# Designing an antibody Fv against FliS

The target is the flagellar biosynthesis protein FliS from a Paracoccaceae bacterium.

Target sequence: MQFEKVAKAYRKTDMFGAAEARDPETVVIMVMDELIKAVKTFHKNISIKTGDLISRSKSFSRAISVIYMLQSSLDLERGEQIAYDLFRLYEFLRIHLIKDLRTGSVNKSSTALNSIVDIKTAWLNVAKD

Starting Fv, with each chain numbered sequentially: VH: QVHLVQSGAEVKEPGSSVTVSCKASGGSYDDLVISWVRQAPGQGLEWMGGIIAVFEIETSAQRFQGRVTFTADESTTTVYMDLSSLRSDDTAVYYCARVGKGPKRASPLLWLNYLDSWGQGTLVTVSS VL: EIVMTQSPATLSLSSGERATLSCRASRSVRSNLAWYQQKPGQAPRLLIYDASTRATGFSARFAGSGSGTEFTLTISSLQSEDSAIYYCQQYYSYGSFTFGQGTKVEIK

All structures and binding outcomes here are computed predictions, and none has been tested by experiment.

## Light-chain CDR3 and the heavy-chain contacts near Thr111

Once light-chain Ser93Asp is in the sequence, predicted affinity is higher. The CDR3 serine only grazes target Gln2 and Lys5, whereas aspartate forms a salt bridge with Lys5. That charge pairing probably explains the gain. This variant becomes the parent, the design on which further replacements are made.

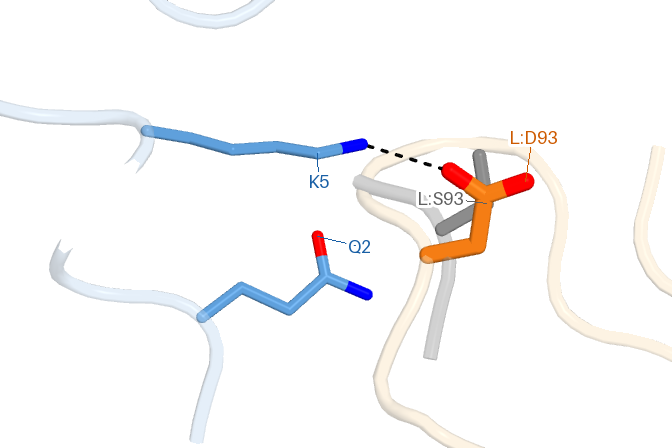
Light-chain Ser93Asp beside target Gln2 and Lys5, with the old side chain gray, the new one orange and target residues blue. In every panel, a dashed line is a polar contact in that particular model; only those that persist from model to model count as bonds in the text.

Variant heavy-chain Asp30Glu is predicted to bind about as well as the parent, which stays. Both CDR1 acids pack against and hydrogen-bond to target Thr111. The longer glutamate loses the salt bridge to target Lys108, so that pairing appears dispensable.

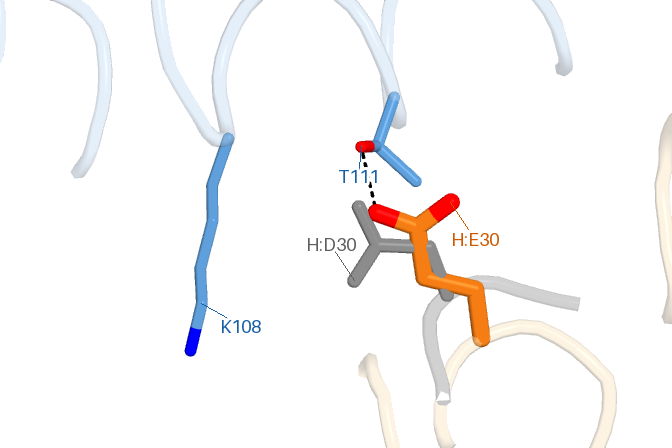
Heavy-chain Asp30Glu with target Lys108 and Thr111.

Here is my read on heavy-chain Phe55Trp with light-chain Tyr92Leu and Tyr94Leu: probably a large loss in predicted affinity. The variant has no reliable pose and is dropped. In the parent, CDR2 Phe55 lies against target Leu89, Phe92, Thr111, Ala112 and Ser115, while the tyrosines engage the target's N-terminus and its Gln81, Ile82 and Asp85. Tryptophan may crowd the first site, and leucine lacks tyrosine's ring and hydroxyl, but these effects cannot be separated.

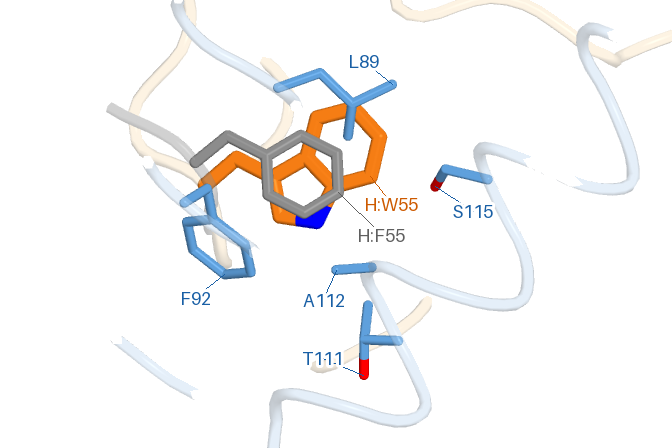
Heavy-chain Phe55Trp with target Leu89, Phe92, Thr111, Ala112 and Ser115.

## The heavy-chain CDR3 loop

The effect of heavy-chain Ala106Phe and Leu112Gly with light-chain Asp93Glu, judged against the parent, is a predicted improvement, and all three are carried forward. The contacts do not explain why. Heavy-chain positions 106 and 107 lose backbone hydrogen bonds to target Asp118, position 112 has no steady contact either way, and light-chain Glu93 gives up the bridge to target Lys5. Heavy-chain Val54 does gain packing against target Phe92.

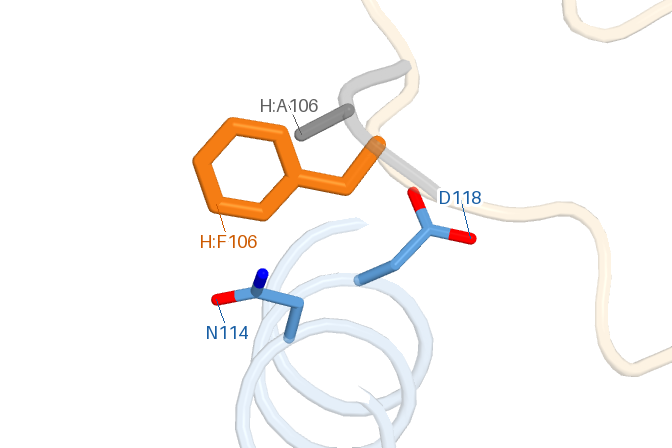
Heavy-chain Ala106Phe with target Asn114 and Asp118.

The modelled effect of heavy-chain Leu110Pro on binding is detrimental, so the parent stands. Leucine lightly touches target Ile82 and Ile119, while proline makes no steady contact. The pose shifts, and heavy-chain Asp30 stops packing against target Lys108 and Thr111. Proline's restricted backbone may reshape the loop.

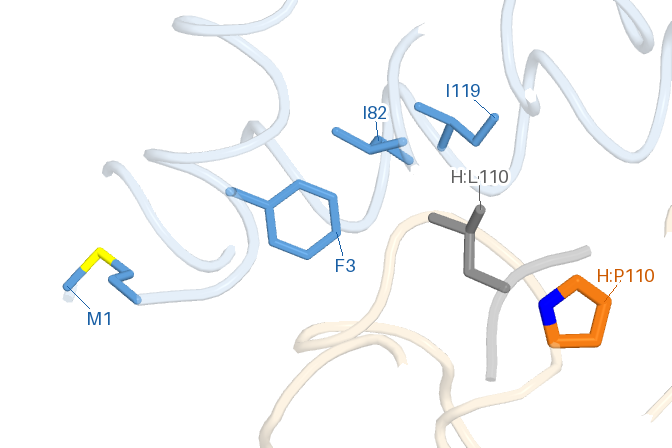
Heavy-chain Leu110Pro with target Met1, Phe3, Ile82 and Ile119.

Once heavy-chain Gly112Arg is in the sequence, expected affinity is lower, and glycine is kept. Neither residue contacts the target steadily, but heavy-chain Val54 trades its packing on target Phe92 for Thr111. The cost is presumably indirect, perhaps because a bulky, charged side chain changes how the loop sits.

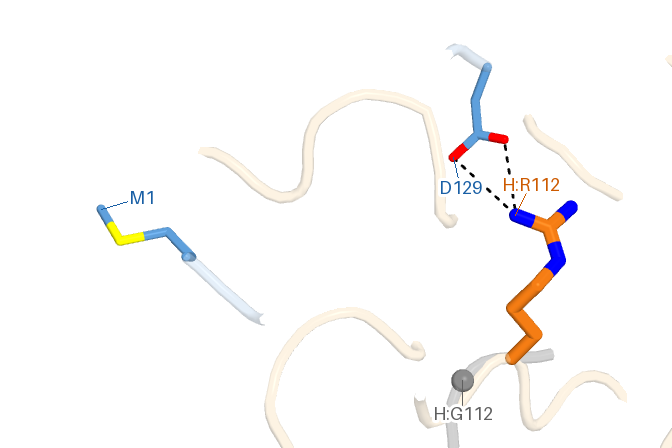
Heavy-chain Gly112Arg with target Met1 and Asp129.

## Heavy-chain CDR2 and the light-chain loops

The variant combining heavy-chain Ile57Thr and Thr59His with light-chain Tyr92Phe is modelled as a severely compromised binder and is set aside. Ile57 packs against target Asp85, Arg88 and Leu89, whereas the smaller threonine only brushes the first two. His59 packs against target Gln81, and Phe92 of the light chain holds target Gln2 but loses Met1. Reduced packing is a plausible cause, though no replacement is isolated.

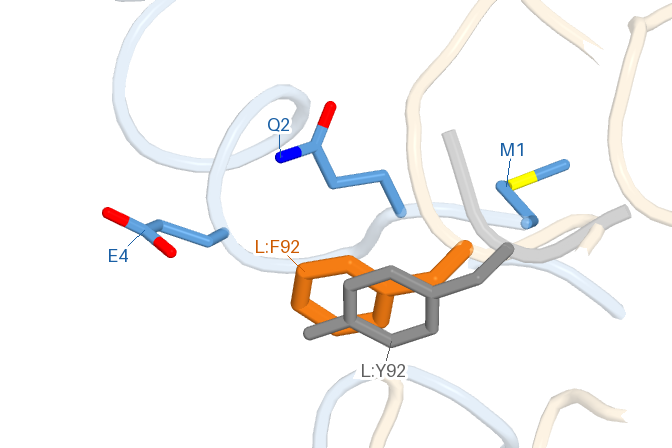
Light-chain Tyr92Phe with target Met1, Gln2 and Glu4.

My read on heavy-chain Glu56Gly with light-chain Asn32Ala and Gly95Ala is a probable gain in predicted affinity, making this the new parent. Position 56 keeps its hydrogen bond to target Arg88, since a backbone bond needs no side chain. Neither alanine makes more than a glancing contact. The pose shifts, letting heavy-chain Arg105 pair with target Asp118 and heavy-chain Pro108 pack against target Phe3 and Val6. The benefit may come from this repositioning.

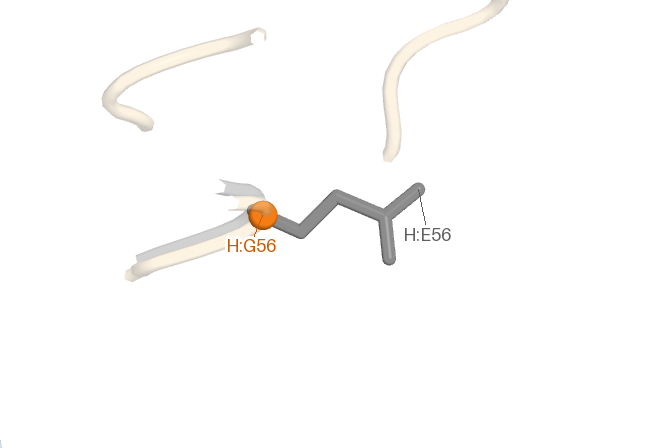
Heavy-chain Glu56Gly, with no target residue close enough to draw.

For heavy-chain Leu109Tyr with light-chain Glu93Asp and Tyr94Gly, the predicted effect relative to the parent is a large reduction in binding. None is retained. Glycine removes Tyr94's packing on target Gln81, Ile82 and Asp85, along with its hydrogen bonds to Gln2 and Asp85. Position 109 exchanges target Asp85 and Ile119 for Ile82. Asp93 restores the bridge to target Lys5, but one charge pair apparently cannot offset the other changes.

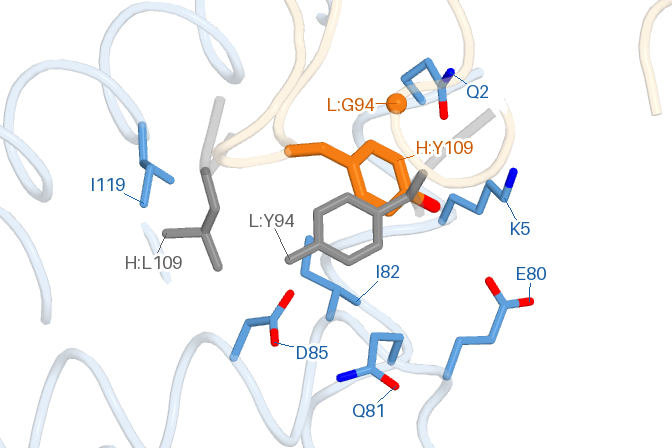
Heavy-chain Leu109Tyr and light-chain Tyr94Gly with target Gln2, Lys5, Gln81, Ile82, Asp85 and Ile119.

## The CDR3 loops around target Asp85 and Ile119

The computed effect of heavy-chain Leu115Phe on binding is favorable, and the parent now carries it. Neither side chain steadily touches the target, so the larger ring may act by supporting CDR3 from within the antibody. Heavy-chain Leu109 gains packing on target Gln2 and Val6, and the heavy-chain Glu58 backbone bonds to target Gln81, although heavy-chain Ile57 and Pro108 lose some packing.

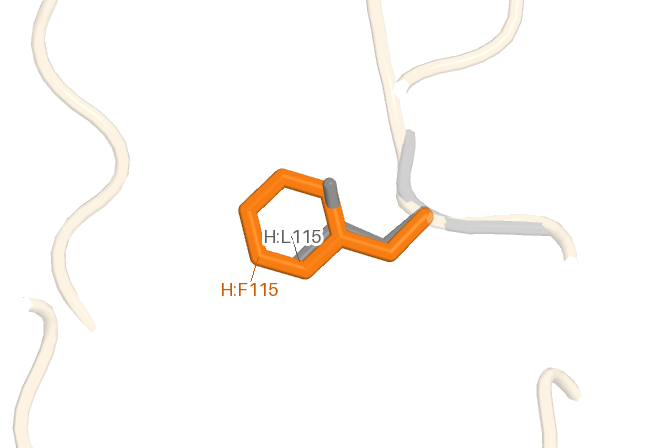
Heavy-chain Leu115Phe, with no target residue within drawing range.

Once heavy-chain Leu110Gly is in the sequence, predicted affinity is essentially unchanged, and the parent remains. Leucine's packing on target Asp85 and Ile119 disappears, but neighboring Leu109 picks up Asp85. The side chain thus seems expendable, suggesting that proline's earlier cost came from its backbone constraint.

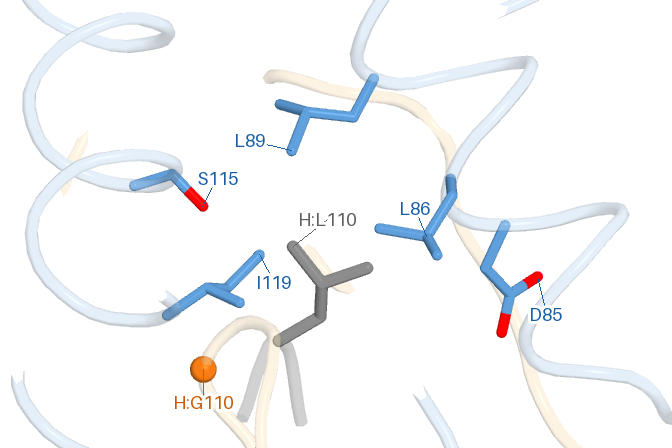
Heavy-chain Leu110Gly with target Asp85, Leu86, Leu89, Ser115 and Ile119.

Variant light-chain Tyr94Trp behaves in the model as the parent's equal and is not adopted. Tryptophan loses contact with target Lys5 but preserves the packing on Gln81, Ile82 and Asp85, and the hydrogen bond to Asp85. Either aromatic side chain can donate a hydrogen bond, which probably makes them interchangeable here.

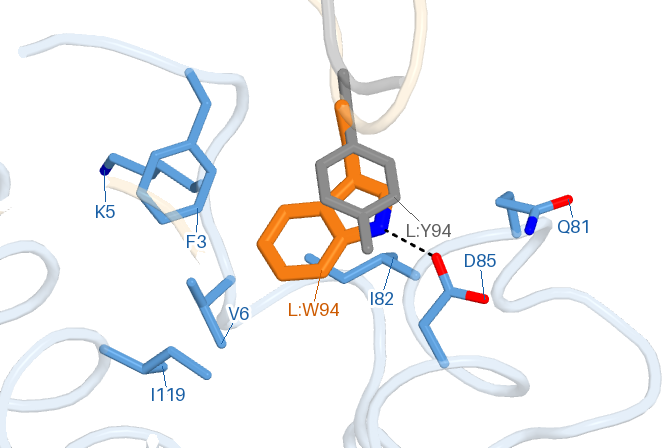
Light-chain Tyr94Trp with target Phe3, Lys5, Val6, Gln81, Ile82, Asp85 and Ile119.

## Heavy-chain CDR2 and its flanking loops

I read heavy-chain Val54Phe, Thr59Gln and Leu109Ile together as a probable loss in predicted affinity, leaving the parent in place. Phe54 touches the same target residues as valine, Gln59 adds a hydrogen bond to target Asp85, and Ile109 keeps target Ile119 while exchanging Gln2 and Val6 for Phe3. The pose shifts, and heavy-chain Asp30 loses its bonds to target Lys108 and Thr111. That displacement may outweigh the new bond.

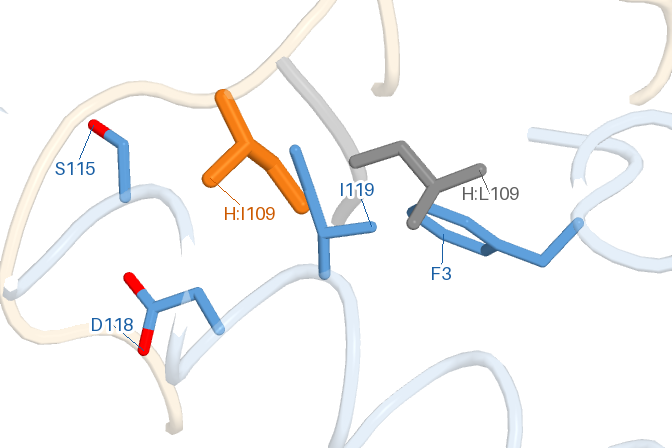
Heavy-chain Leu109Ile, with the old binder laid onto the new pose, beside target Phe3, Ser115, Asp118 and Ile119.

The effect of heavy-chain Phe55Glu, judged against the parent, is a large drop in predicted binding, so phenylalanine stays. Glutamate still touches target Leu89 and Phe92 and hydrogen-bonds to Ser115, but loses Thr111 and Ala112. Placing a charge in this largely nonpolar site probably costs far more than one hydrogen bond returns.

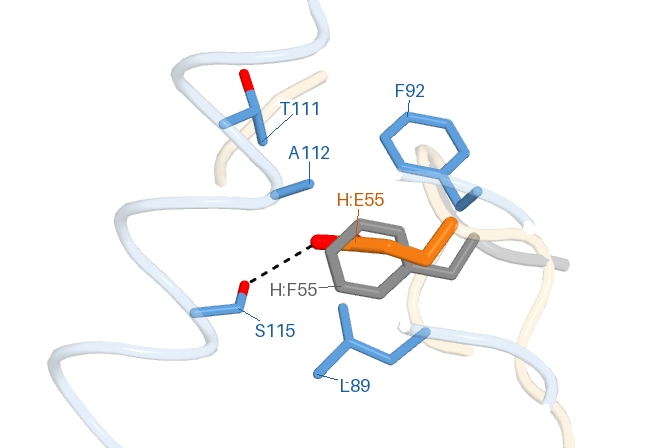
Heavy-chain Phe55Glu with target Leu89, Phe92, Thr111, Ala112 and Ser115.

The expected effect of heavy-chain Thr59Gly on binding is neutral, and threonine is retained. Both residues only skim target Gln81, so there is apparently little side-chain contribution to lose.

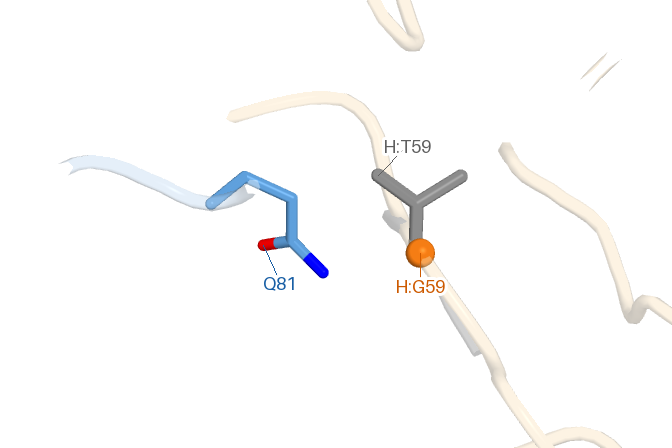
Heavy-chain Thr59Gly with target Gln81.

Once heavy-chain Asp30Gly, Ile57Asn and Phe106Tyr are in the sequence, predicted affinity is much lower, and the variant is discarded. Gly30 loses the bonds to target Lys108 and Thr111. Asn57 keeps packing on target Asp85 and Arg88 and adds hydrogen bonds to both, while position 106 still has no steady contact. New polar bonds may not repay the cost of shedding water, but the loss at position 30 could equally be responsible.

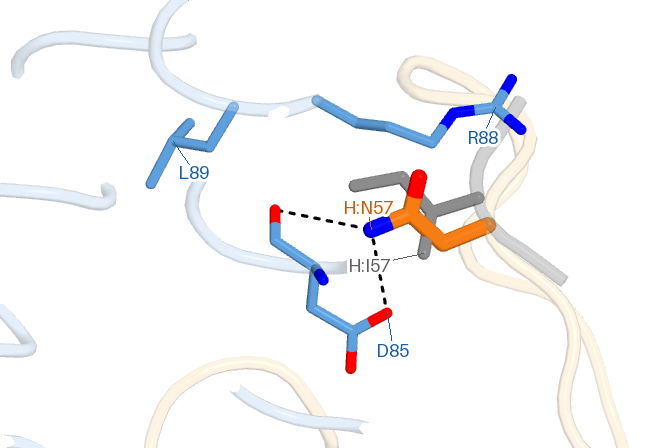
Heavy-chain Ile57Asn with target Asp85, Arg88 and Leu89.

The variant with heavy-chain Tyr29Gln, Thr59Glu and Leu109Asn is predicted to be a greatly weakened binder and is not kept. No dependable pose emerges, so only the old contacts are informative. Tyr29 and Thr59 lightly touch target Lys108 and Gln81, respectively, whereas Leu109 packs against target Gln2, Val6 and Ile119. Losing that nonpolar packing could hurt, as could placing an acid near target Asp85.

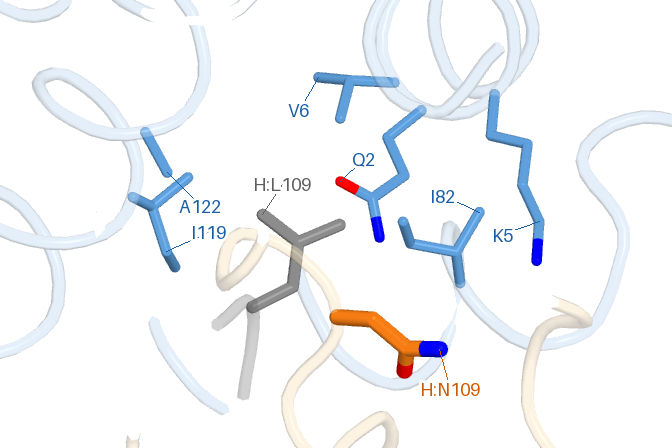
Heavy-chain Leu109Asn with target Gln2, Lys5, Val6, Ile82, Ile119 and Ala122.

## The whole interface

The best design is the parent established by heavy-chain Leu115Phe. It also carries heavy-chain Glu56Gly, Ala106Phe and Leu112Gly, and light-chain Asn32Ala, Ser93Glu and Gly95Ala. It is predicted to bind far better than the start, with a confidently modelled interface.

Final Fv: VH: QVHLVQSGAEVKEPGSSVTVSCKASGGSYDDLVISWVRQAPGQGLEWMGGIIAVFGIETSAQRFQGRVTFTADESTTTVYMDLSSLRSDDTAVYYCARVGKGPKRFSPLLWGNYFDSWGQGTLVTVSS VL: EIVMTQSPATLSLSSGERATLSCRASRSVRSALAWYQQKPGQAPRLLIYDASTRATGFSARFAGSGSGTEFTLTISSLQSEDSAIYYCQQYYEYASFTFGQGTKVEIK

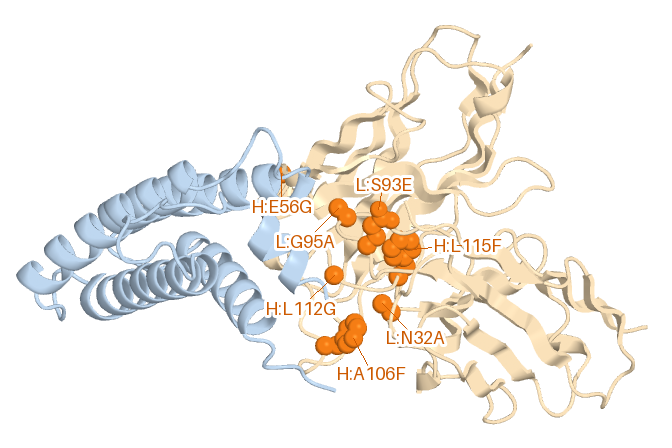
The final complex, with the target pale blue, the binder pale orange and side chains differing from the start shown as orange spheres.

The predictions favor nonpolar packing on the target's helices. Heavy-chain Phe55, against target Leu89 and Phe92, has the clearest support. Light-chain position 94 suits tyrosine or tryptophan, which cover target Gln81 and Ile82 while bonding to Asp85. Heavy-chain Ile57 and Leu109 and light-chain Tyr92 look worth keeping, although each is replaced only in combination.

Around this core, the models accept either acid at heavy-chain position 30, bonded to target Thr111, and tolerate glycine at heavy-chain 59 or 110. Individual salt bridges can help but appear replaceable. Residues without steady target contact also matter, with glycine favored over arginine at heavy-chain 112 and phenylalanine over leucine at 115. The predictions argue against glutamate at heavy-chain 55, proline at heavy-chain 110, and combinations that trade nonpolar side chains for extra hydrogen bonds.